The helical face of this DUF3969 family protein from Acinetobacter posed a problem of mixed chemistry. Its nonpolar side chains lay among acids and lysines, so an antibody could hardly cover them without also taking water away from charged groups.

The target sequence was: MKFETNNLNAEFYLASLALGILEAMKQGVVHPDIGIWSLGKLQSSQQFENSLFLSEDLKYVIGCLDEIDVWTSLDPQNGLEKQLIMIDELRVKCLKILKHLDYKEMNLSIELSMDEYDLD

The starting antibody Fv was: VH: QVQLQQSGPRLVRPSQTLSLTCAISGDSVSSTSSSWSWIRQSPSRGLEWLGRTYYFFSWHNEYAVSVKSRITVNPDTSRNQFTLQLNSVTPEDTALYYCARAELHLGAFSFEYWGQGTLVTVSS VL: QSALTQPASVSGSPGQSITISCTGTSSGIGDFDYVTWYQQHPDKAPKVLLYYVDLRPSGVSSRFSGSKSGNTASLTISGLQAEDQADYHCSSLDLDDDVVFGGGTKLTVL

Predicted starting complex, target first:
Amino acid sequence: MKFETNNLNAEFYLASLALGILEAMKQGVVHPDIGIWSLGKLQSSQQFENSLFLSEDLKYVIGCLDEIDVWTSLDPQNGLEKQLIMIDELRVKCLKILKHLDYKEMNLSIELSMDEYDLD
Amino acid sequence: QVQLQQSGPRLVRPSQTLSLTCAISGDSVSSTSSSWSWIRQSPSRGLEWLGRTYYFFSWHNEYAVSVKSRITVNPDTSRNQFTLQLNSVTPEDTALYYCARAELHLGAFSFEYWGQGTLVTVSS
Amino acid sequence: QSALTQPASVSGSPGQSITISCTGTSSGIGDFDYVTWYQQHPDKAPKVLLYYVDLRPSGVSSRFSGSKSGNTASLTISGLQAEDQADYHCSSLDLDDDVVFGGGTKLTVL
């Protein structure tokens, strides 16, 4: 299964997805290690790091997602508080990204591709 | 222990550029755990955050909406300092200017170290 | 005007407890725990008393405590001392301006 949209929409969709994951972490519903195994993996992609259509703020957020889970190992006594502070910082950046997008100039359509059943 | 030492002119004419420098000791301007801000204080508006610079994966700058069109905050890694440039000043920019440090992820907007302050007067 | 509303002044006698309020919006104090309190004596830079609502830096007296309810944060000073006479500022996150400050509160110790 693939979700597809054009490159001009990536800022919106990636910031929105990051915000959703961070909110779930803040609420204690999703463990912070999900940051490493979800959007955090994009940081190792040369296409992501070299993108001209993704903002430096979004790259900062995505790059920080695999740092959130580290706090509890580095500081067993205060790590949870530090983790929550970092989650809030990243939520703020996502909200600022979304607030400053020019939605009048965007076609936010998205397509879903399904394997196997689409062939039958 | 982190210390911040400010320098720069105290009198600036309207329409000119206000330039201030903040020298850092006990930390590095490129520290990935630190952010470096300028804040001003006046009787009519109180404390106002103006902008910051910090390094995390790359250099970042963020500026207050009210001054965003006129402000630049630059790091200088070779001298371990950072600067404020505020263009096109008016008498309403008269204030006591501070540089300040906050921890980047643990209190990004909690300023635990402040410079000594520089009172800048903008008058014709 | 300031984005955060503080009382202009408060007063108390030595040994009493006083509380200073800081009221913002739901998109600032309401949604985020980025509330910082500063103490400022005349001709001095502000000093952090509390950050992240109620966390106390090393070396700050336990007489200073913080709380938040809805859009209002509170600084409480117990066991009031003459040295507590100062200006007190709150700050918080705002999505339009990264950091906003209250107008300040002058505490007088009677």

All structures and binding effects here came from computation, and none was measured in an experiment. H: and L: mark the antibody's heavy and light chains, target residues have no prefix, and numbering is sequential along each chain. Each variant was built on and compared with the best design so far, called the reference.

The first variant, L:L95W/L:D96N, changed a CDR-L3 leucine that lay against target L95 and an aspartate that paired with K99. Predicted affinity fell, and the start remained the reference. No reliable bound arrangement emerged. The bulky indole, the lost charge or both could have been responsible.

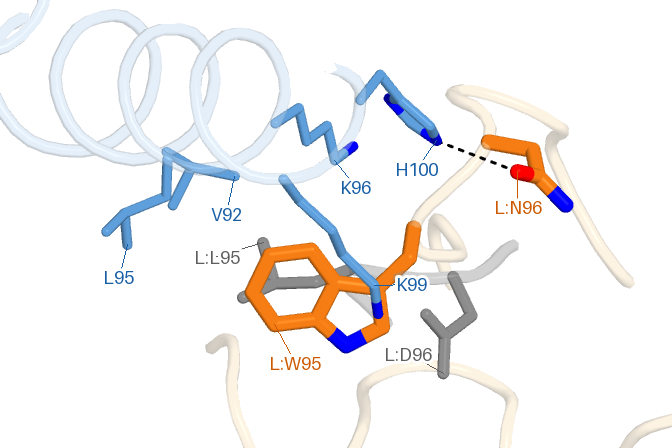
L:L95W/L:D96N near target V92, L95 and K99, with old side chains in gray, new ones in orange and target residues in blue. In every panel, a dashed line is a polar contact in that particular model; the text counts only contacts that most of the models share.

In CDR-L1, L:Y34L replaced a tyrosine that touched I85, D88, E89 and V92 and hydrogen-bonded to the backbone of I85 and E89. The variant ranked higher and became the reference. Leucine kept contact with D88 and E89, while new backbone hydrogen bonds ran from H:G107 and H:A108 to E89 and from L:D33 to D88. H:H105 lost its bond to E89, and H:H60 its contact with Y60. Removing the phenol may have let the surrounding loops settle more favorably against the helix.

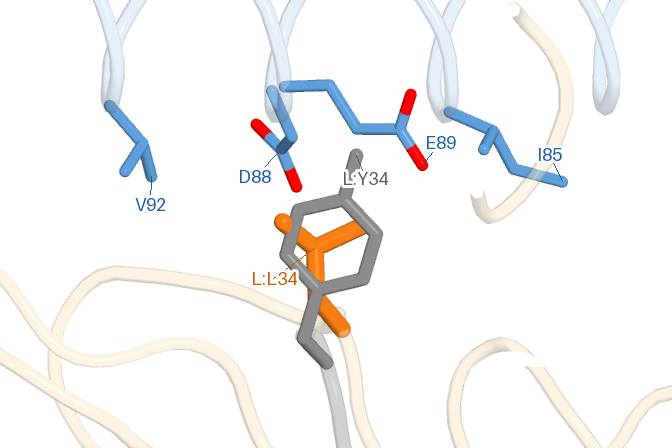
L:Y34L beside target I85, D88, E89 and V92.

L:L95Q put an amide in place of the leucine that now rested on V92 and L95. This design was predicted to bind far more weakly. It could not be placed on the target with confidence, probably because glutamine made a poor cover for two aliphatic side chains that offered it no hydrogen bonds.

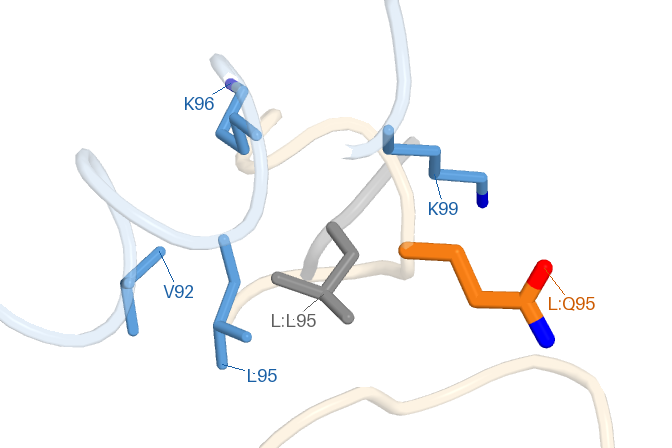
L:L95Q overlaid on the reference pose, near target V92 and L95.

H:R52G removed a CDR-H2 arginine that sat close to the positive charge of K93. The ranking hardly moved, and the edit was not kept. Glycine made no lasting contact, and H:F57 lost touch with Q43. Any relief of repulsion was apparently small, or offset by a looser loop.

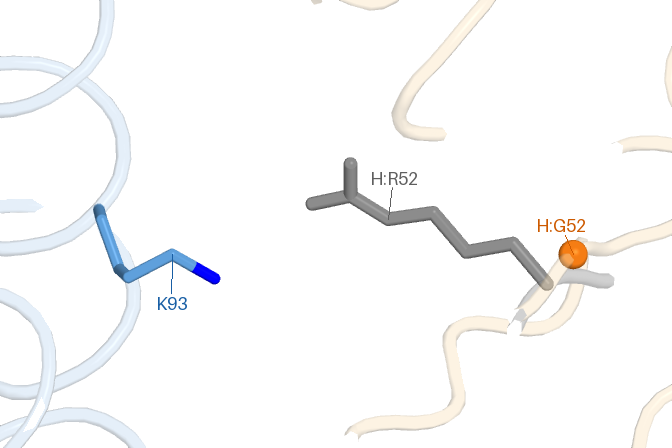
H:R52G and target K93.

H:Y54F/L:D98R took the hydroxyl off a tyrosine lying against Y60 and reversed the charge of an aspartate paired with K96. The variant ranked far worse and yielded no dependable complex. An arginine facing a lysine seemed the likelier cause, although neither edit was tried alone.

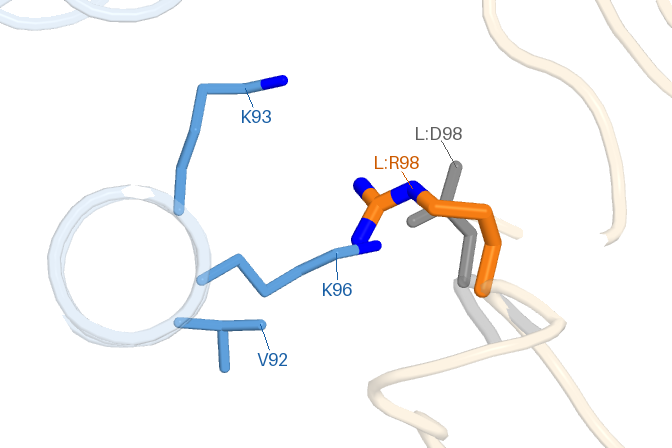
L:D98R overlaid on the reference pose, with target V92, K93 and K96.

With L:L95E, the leucine over V92 and L95 became an acid. Predicted affinity fell sharply, and the binding geometry was left uncertain. Although K96 and K99 were nearby, they presumably could not repay the cost of putting a carboxylate on a nonpolar patch.

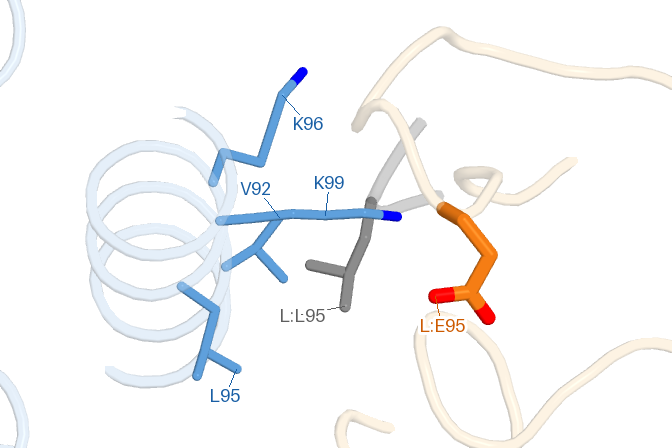
L:L95E overlaid on the reference pose, among target V92, L95, K96 and K99.

H:F57S/L:G28D changed a phenylalanine that touched Q43 and G63, along with a glycine that had no stable target contact. Predicted binding was about the same, so the reference stood. Neither new residue engaged the target, which suggested that the phenyl ring had contributed little.

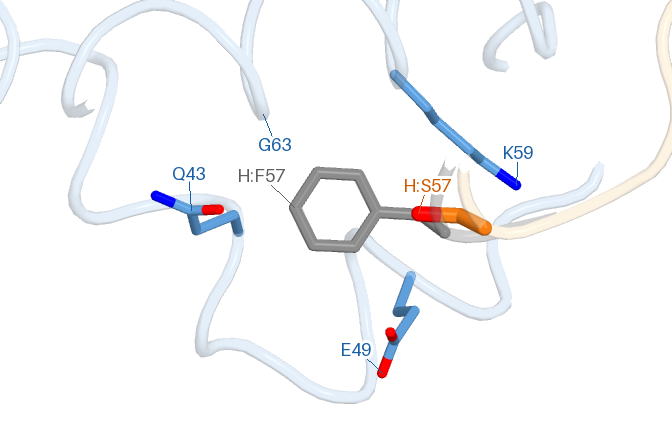
H:F57S near target Q43, K59 and G63.

H:A108V/L:Y52N altered a CDR-H3 alanine whose backbone bonded to E89 and a CDR-L2 tyrosine that covered L84 and I85 while hydrogen-bonding to D88. Together the edits were predicted to impair binding. Valine only grazed E89 and asparagine retained just I85, although H:H60 regained Y60. Both edited sites lost a hydrogen bond, so either could have accounted for the decline.

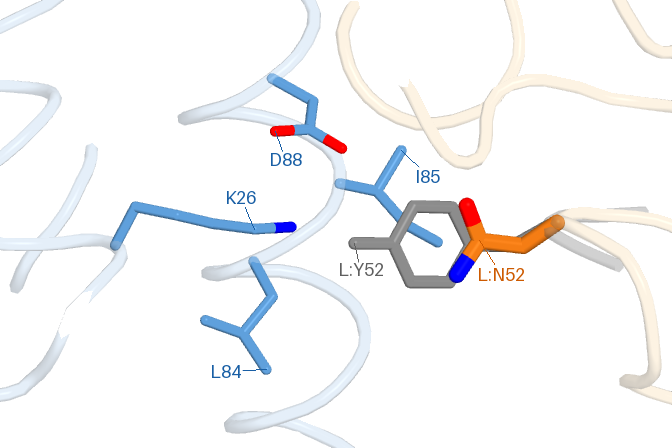
L:Y52N with target K26, L84, I85 and D88.

H:A108R put a long cation on the same backbone that bonded to E89. The variant ranked level with the reference and was set aside. Arginine preserved that bond and added a salt bridge to E89, and H:H60 again reached Y60. However, the new charge also approached K93, which may have cancelled the benefit.

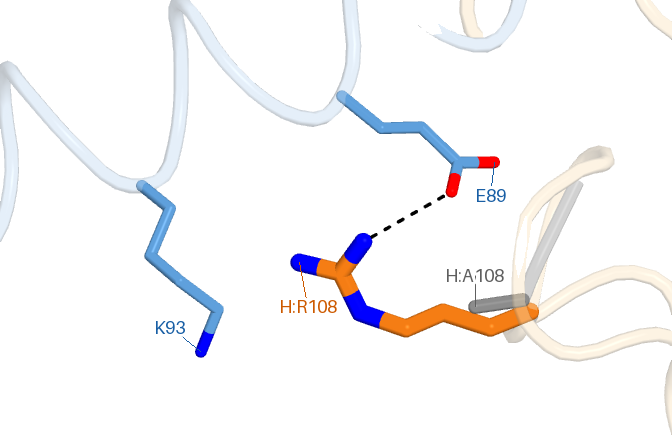
H:A108R with target E89 and K93.

L:L95N exchanged the leucine on V92 and L95 for a polar residue of similar size. It ranked far lower, with no trustworthy placement on the target. Taken with glutamine and glutamate, this pointed to a need for nonpolar surface at this position.

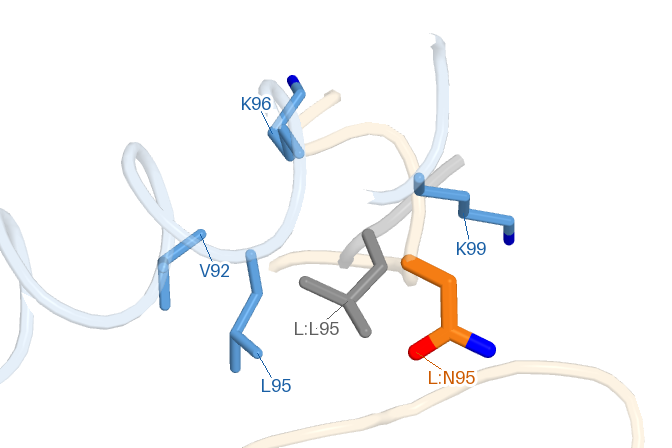
L:L95N overlaid on the reference pose, beside target V92 and L95.

L:D96E lengthened the acid paired with K99 by one methylene. Predicted affinity was essentially unchanged, and aspartate stayed. Glutamate held the salt bridge and also lay against the lysine, so the pairing seemed to tolerate either reach.

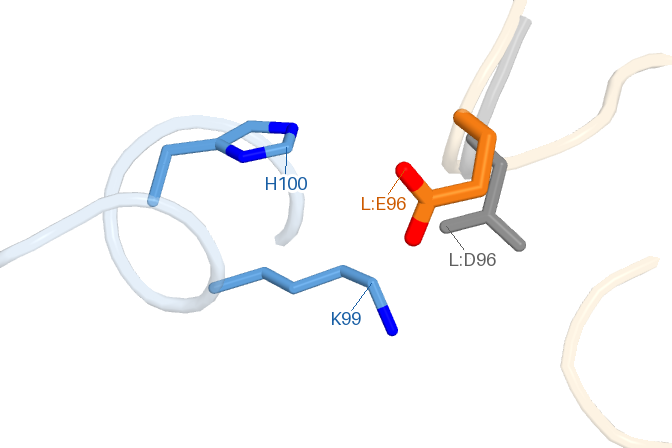
L:D96E near target K99 and H100.

L:Y52L substituted leucine for the tyrosine that covered L84 and I85 and bonded to D88. The edit was predicted to impair binding severely, and no convincing complex was obtained. Hydrophobicity alone appeared insufficient here: the site probably needed the ring's reach, its hydroxyl or both, and asparagine had not reproduced those contacts either.

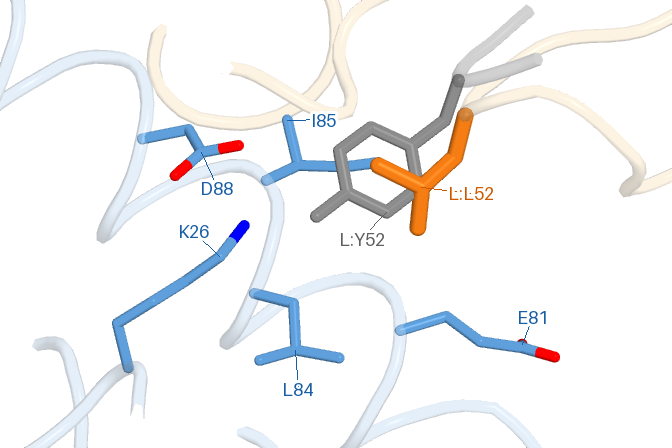
L:Y52L beside target L84, I85 and D88.

H:G107H/L:L93N changed a glycine whose backbone bonded to E89 and a leucine that only brushed E89 and V92. The result ranked about the same and was not carried forward. Histidine found no steady partner and L:L34 lost E89, while asparagine settled against V92 and H:H60 against Y60. Small gains and losses may have balanced.

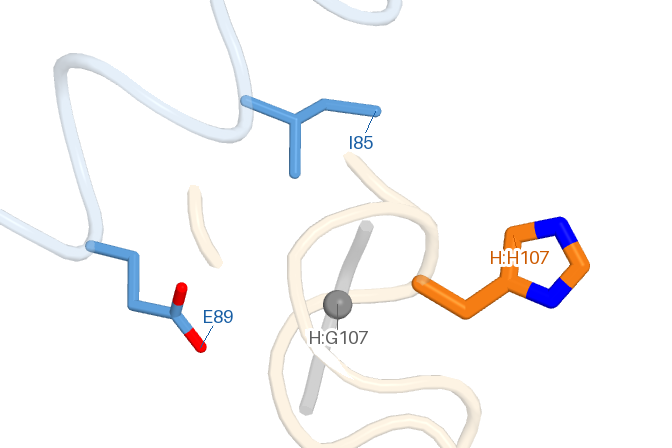
H:G107H near target I85 and E89.

H:G107Q/L:L34F replaced that same glycine and the leucine touching D88 and E89. Predicted binding held steady, leaving the reference in place. Glutamine made no persistent contact, whereas phenylalanine reached D88, E89 and V92. H:H105 re-engaged E89, but the backbone bonds gained with L:Y34L disappeared, as did the salt bridge from L:D33 to K26. Those bonds thus seemed replaceable. Since a ring was tolerated in this pairing, the original tyrosine's drawback may have been its hydroxyl.

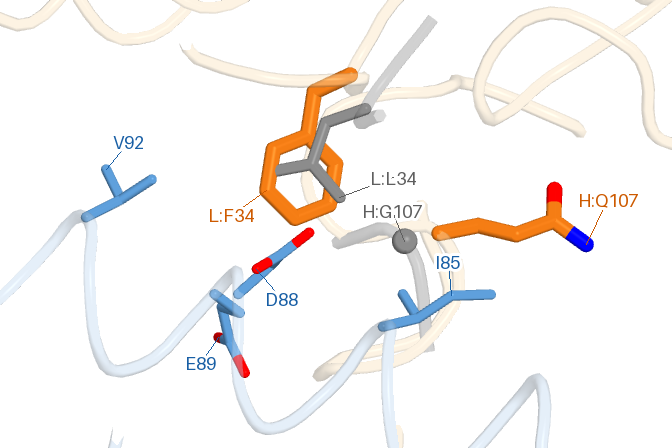
L:L34F and H:G107Q with target I85, D88, E89 and V92.

Back in CDR-H2, H:F56H changed a phenylalanine that lay across Y60, G63 and C64. The variant was predicted to bind more tightly and became the reference. Histidine stayed against Y60 and formed a hydrogen bond to E67. H:H60 shifted from E56 to Y60, while H:H105 lost its bond to Y60 and H:L106 its contact with W71. A polar ring likely suited this spot because it could serve both the aromatic neighbor and the acid.

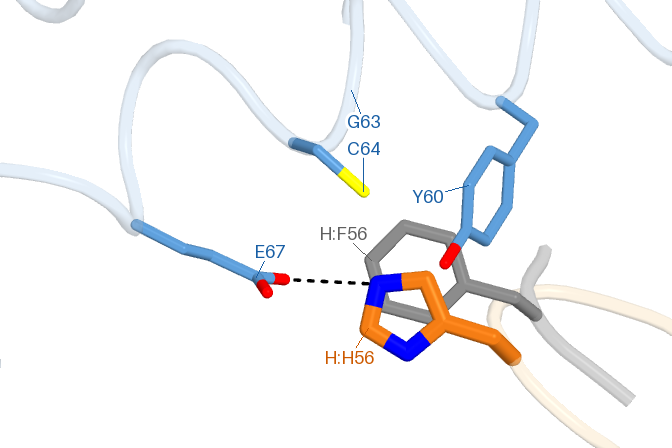
H:F56H among target Y60, G63, C64 and E67.

H:F57K/H:H60R introduced two cations, replacing the phenylalanine on Q43 and G63 and the histidine on Y60. Predicted affinity rose, and this became the reference. Lysine kept the ring's contacts, hydrogen-bonded to Q43 and the G63 backbone, and formed salt bridges with D66 and E67. Arginine lay against Y60 and paired with E56. H:H56 also gained packing against G63, C64 and E67, although L:D33 lost its backbone bond to D88. Charge complementarity with this acidic stretch was the likely reason, but the share of each edit could not be separated.

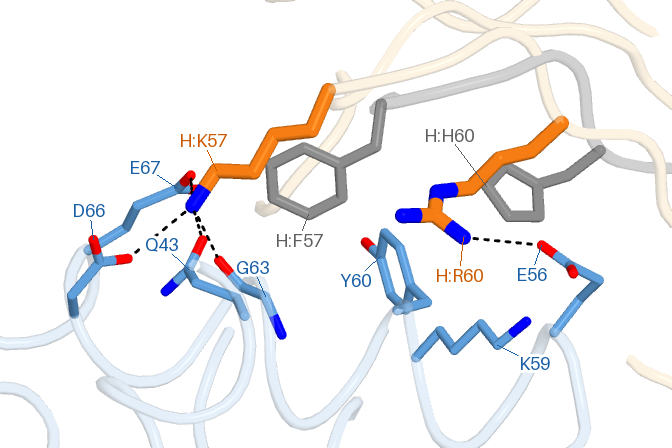
H:F57K/H:H60R with target Q43, E56, Y60, G63, D66 and E67.

H:Y54I/L:F32L made two aromatics aliphatic: the tyrosine on Y60 and a phenylalanine spanning R91, V92 and L95. The ranking was little changed, and the reference was retained. Isoleucine still touched Y60, but leucine had no stable contact. Elsewhere, H:A108 bonded to E89, L:D31 paired with K26 while nearing the like charge of D88, and L:D98 lost a salt bridge to K93. The tolerance at H:Y54 added to the suspicion that L:D98R had caused the earlier drop.

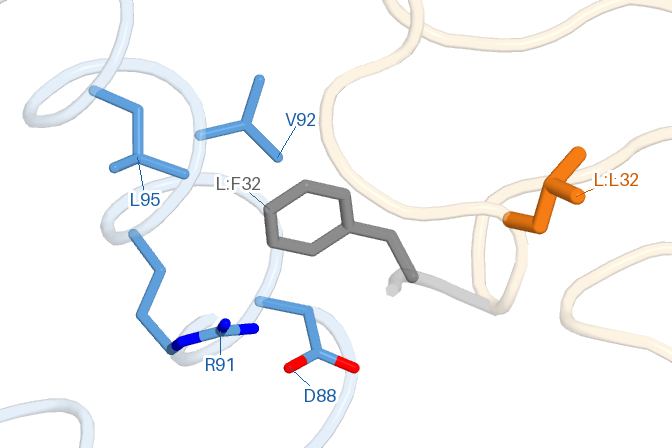
L:F32L near target D88, R91, V92 and L95.

The best design overall carried L:Y34L/H:F56H/H:F57K/H:H60R. It ranked far better than the start, and its interface was predicted with moderate confidence.

Its sequence was: VH: QVQLQQSGPRLVRPSQTLSLTCAISGDSVSSTSSSWSWIRQSPSRGLEWLGRTYYHKSWRNEYAVSVKSRITVNPDTSRNQFTLQLNSVTPEDTALYYCARAELHLGAFSFEYWGQGTLVTVSS VL: QSALTQPASVSGSPGQSITISCTGTSSGIGDFDLVTWYQQHPDKAPKVLLYYVDLRPSGVSSRFSGSKSGNTASLTISGLQAEDQADYHCSSLDLDDDVVFGGGTKLTVL

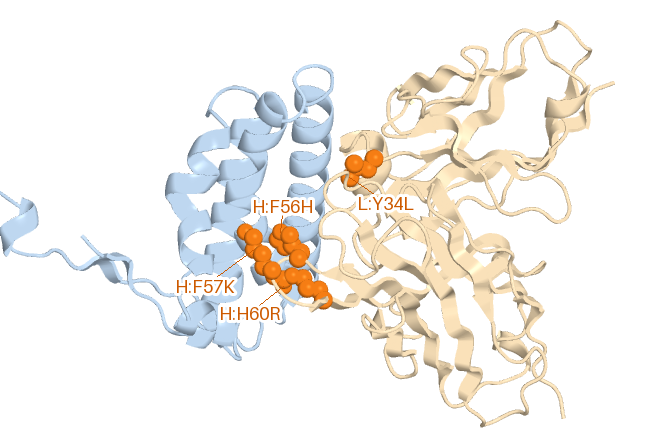
The whole final complex, with the target in pale blue, the binder in pale orange and side chains that differ from the start as orange spheres.

The predictions favored a binder that matched this surface patch by patch. Along the acidic stretch of E56, D66 and E67, they preferred a polar ring at H:H56 and the cations H:K57 and H:R60, taken as a pair. Opposite K93, K96 and K99, they favored keeping the acids L:D96 and L:D98, with glutamate acceptable at the former. The clearest side-chain requirements were the aliphatic L:L95 against target L95 and the phenol of L:Y52 across L84, I85 and D88, while L:L34 ranked above tyrosine beside D88. The edits tried at H:R52, H:G107, L:F32 and L:L93 made little difference. The changes to avoid were polar residues at L:L95, loss of the tyrosine at L:Y52 and, less certainly, a positive charge facing the lysine cluster.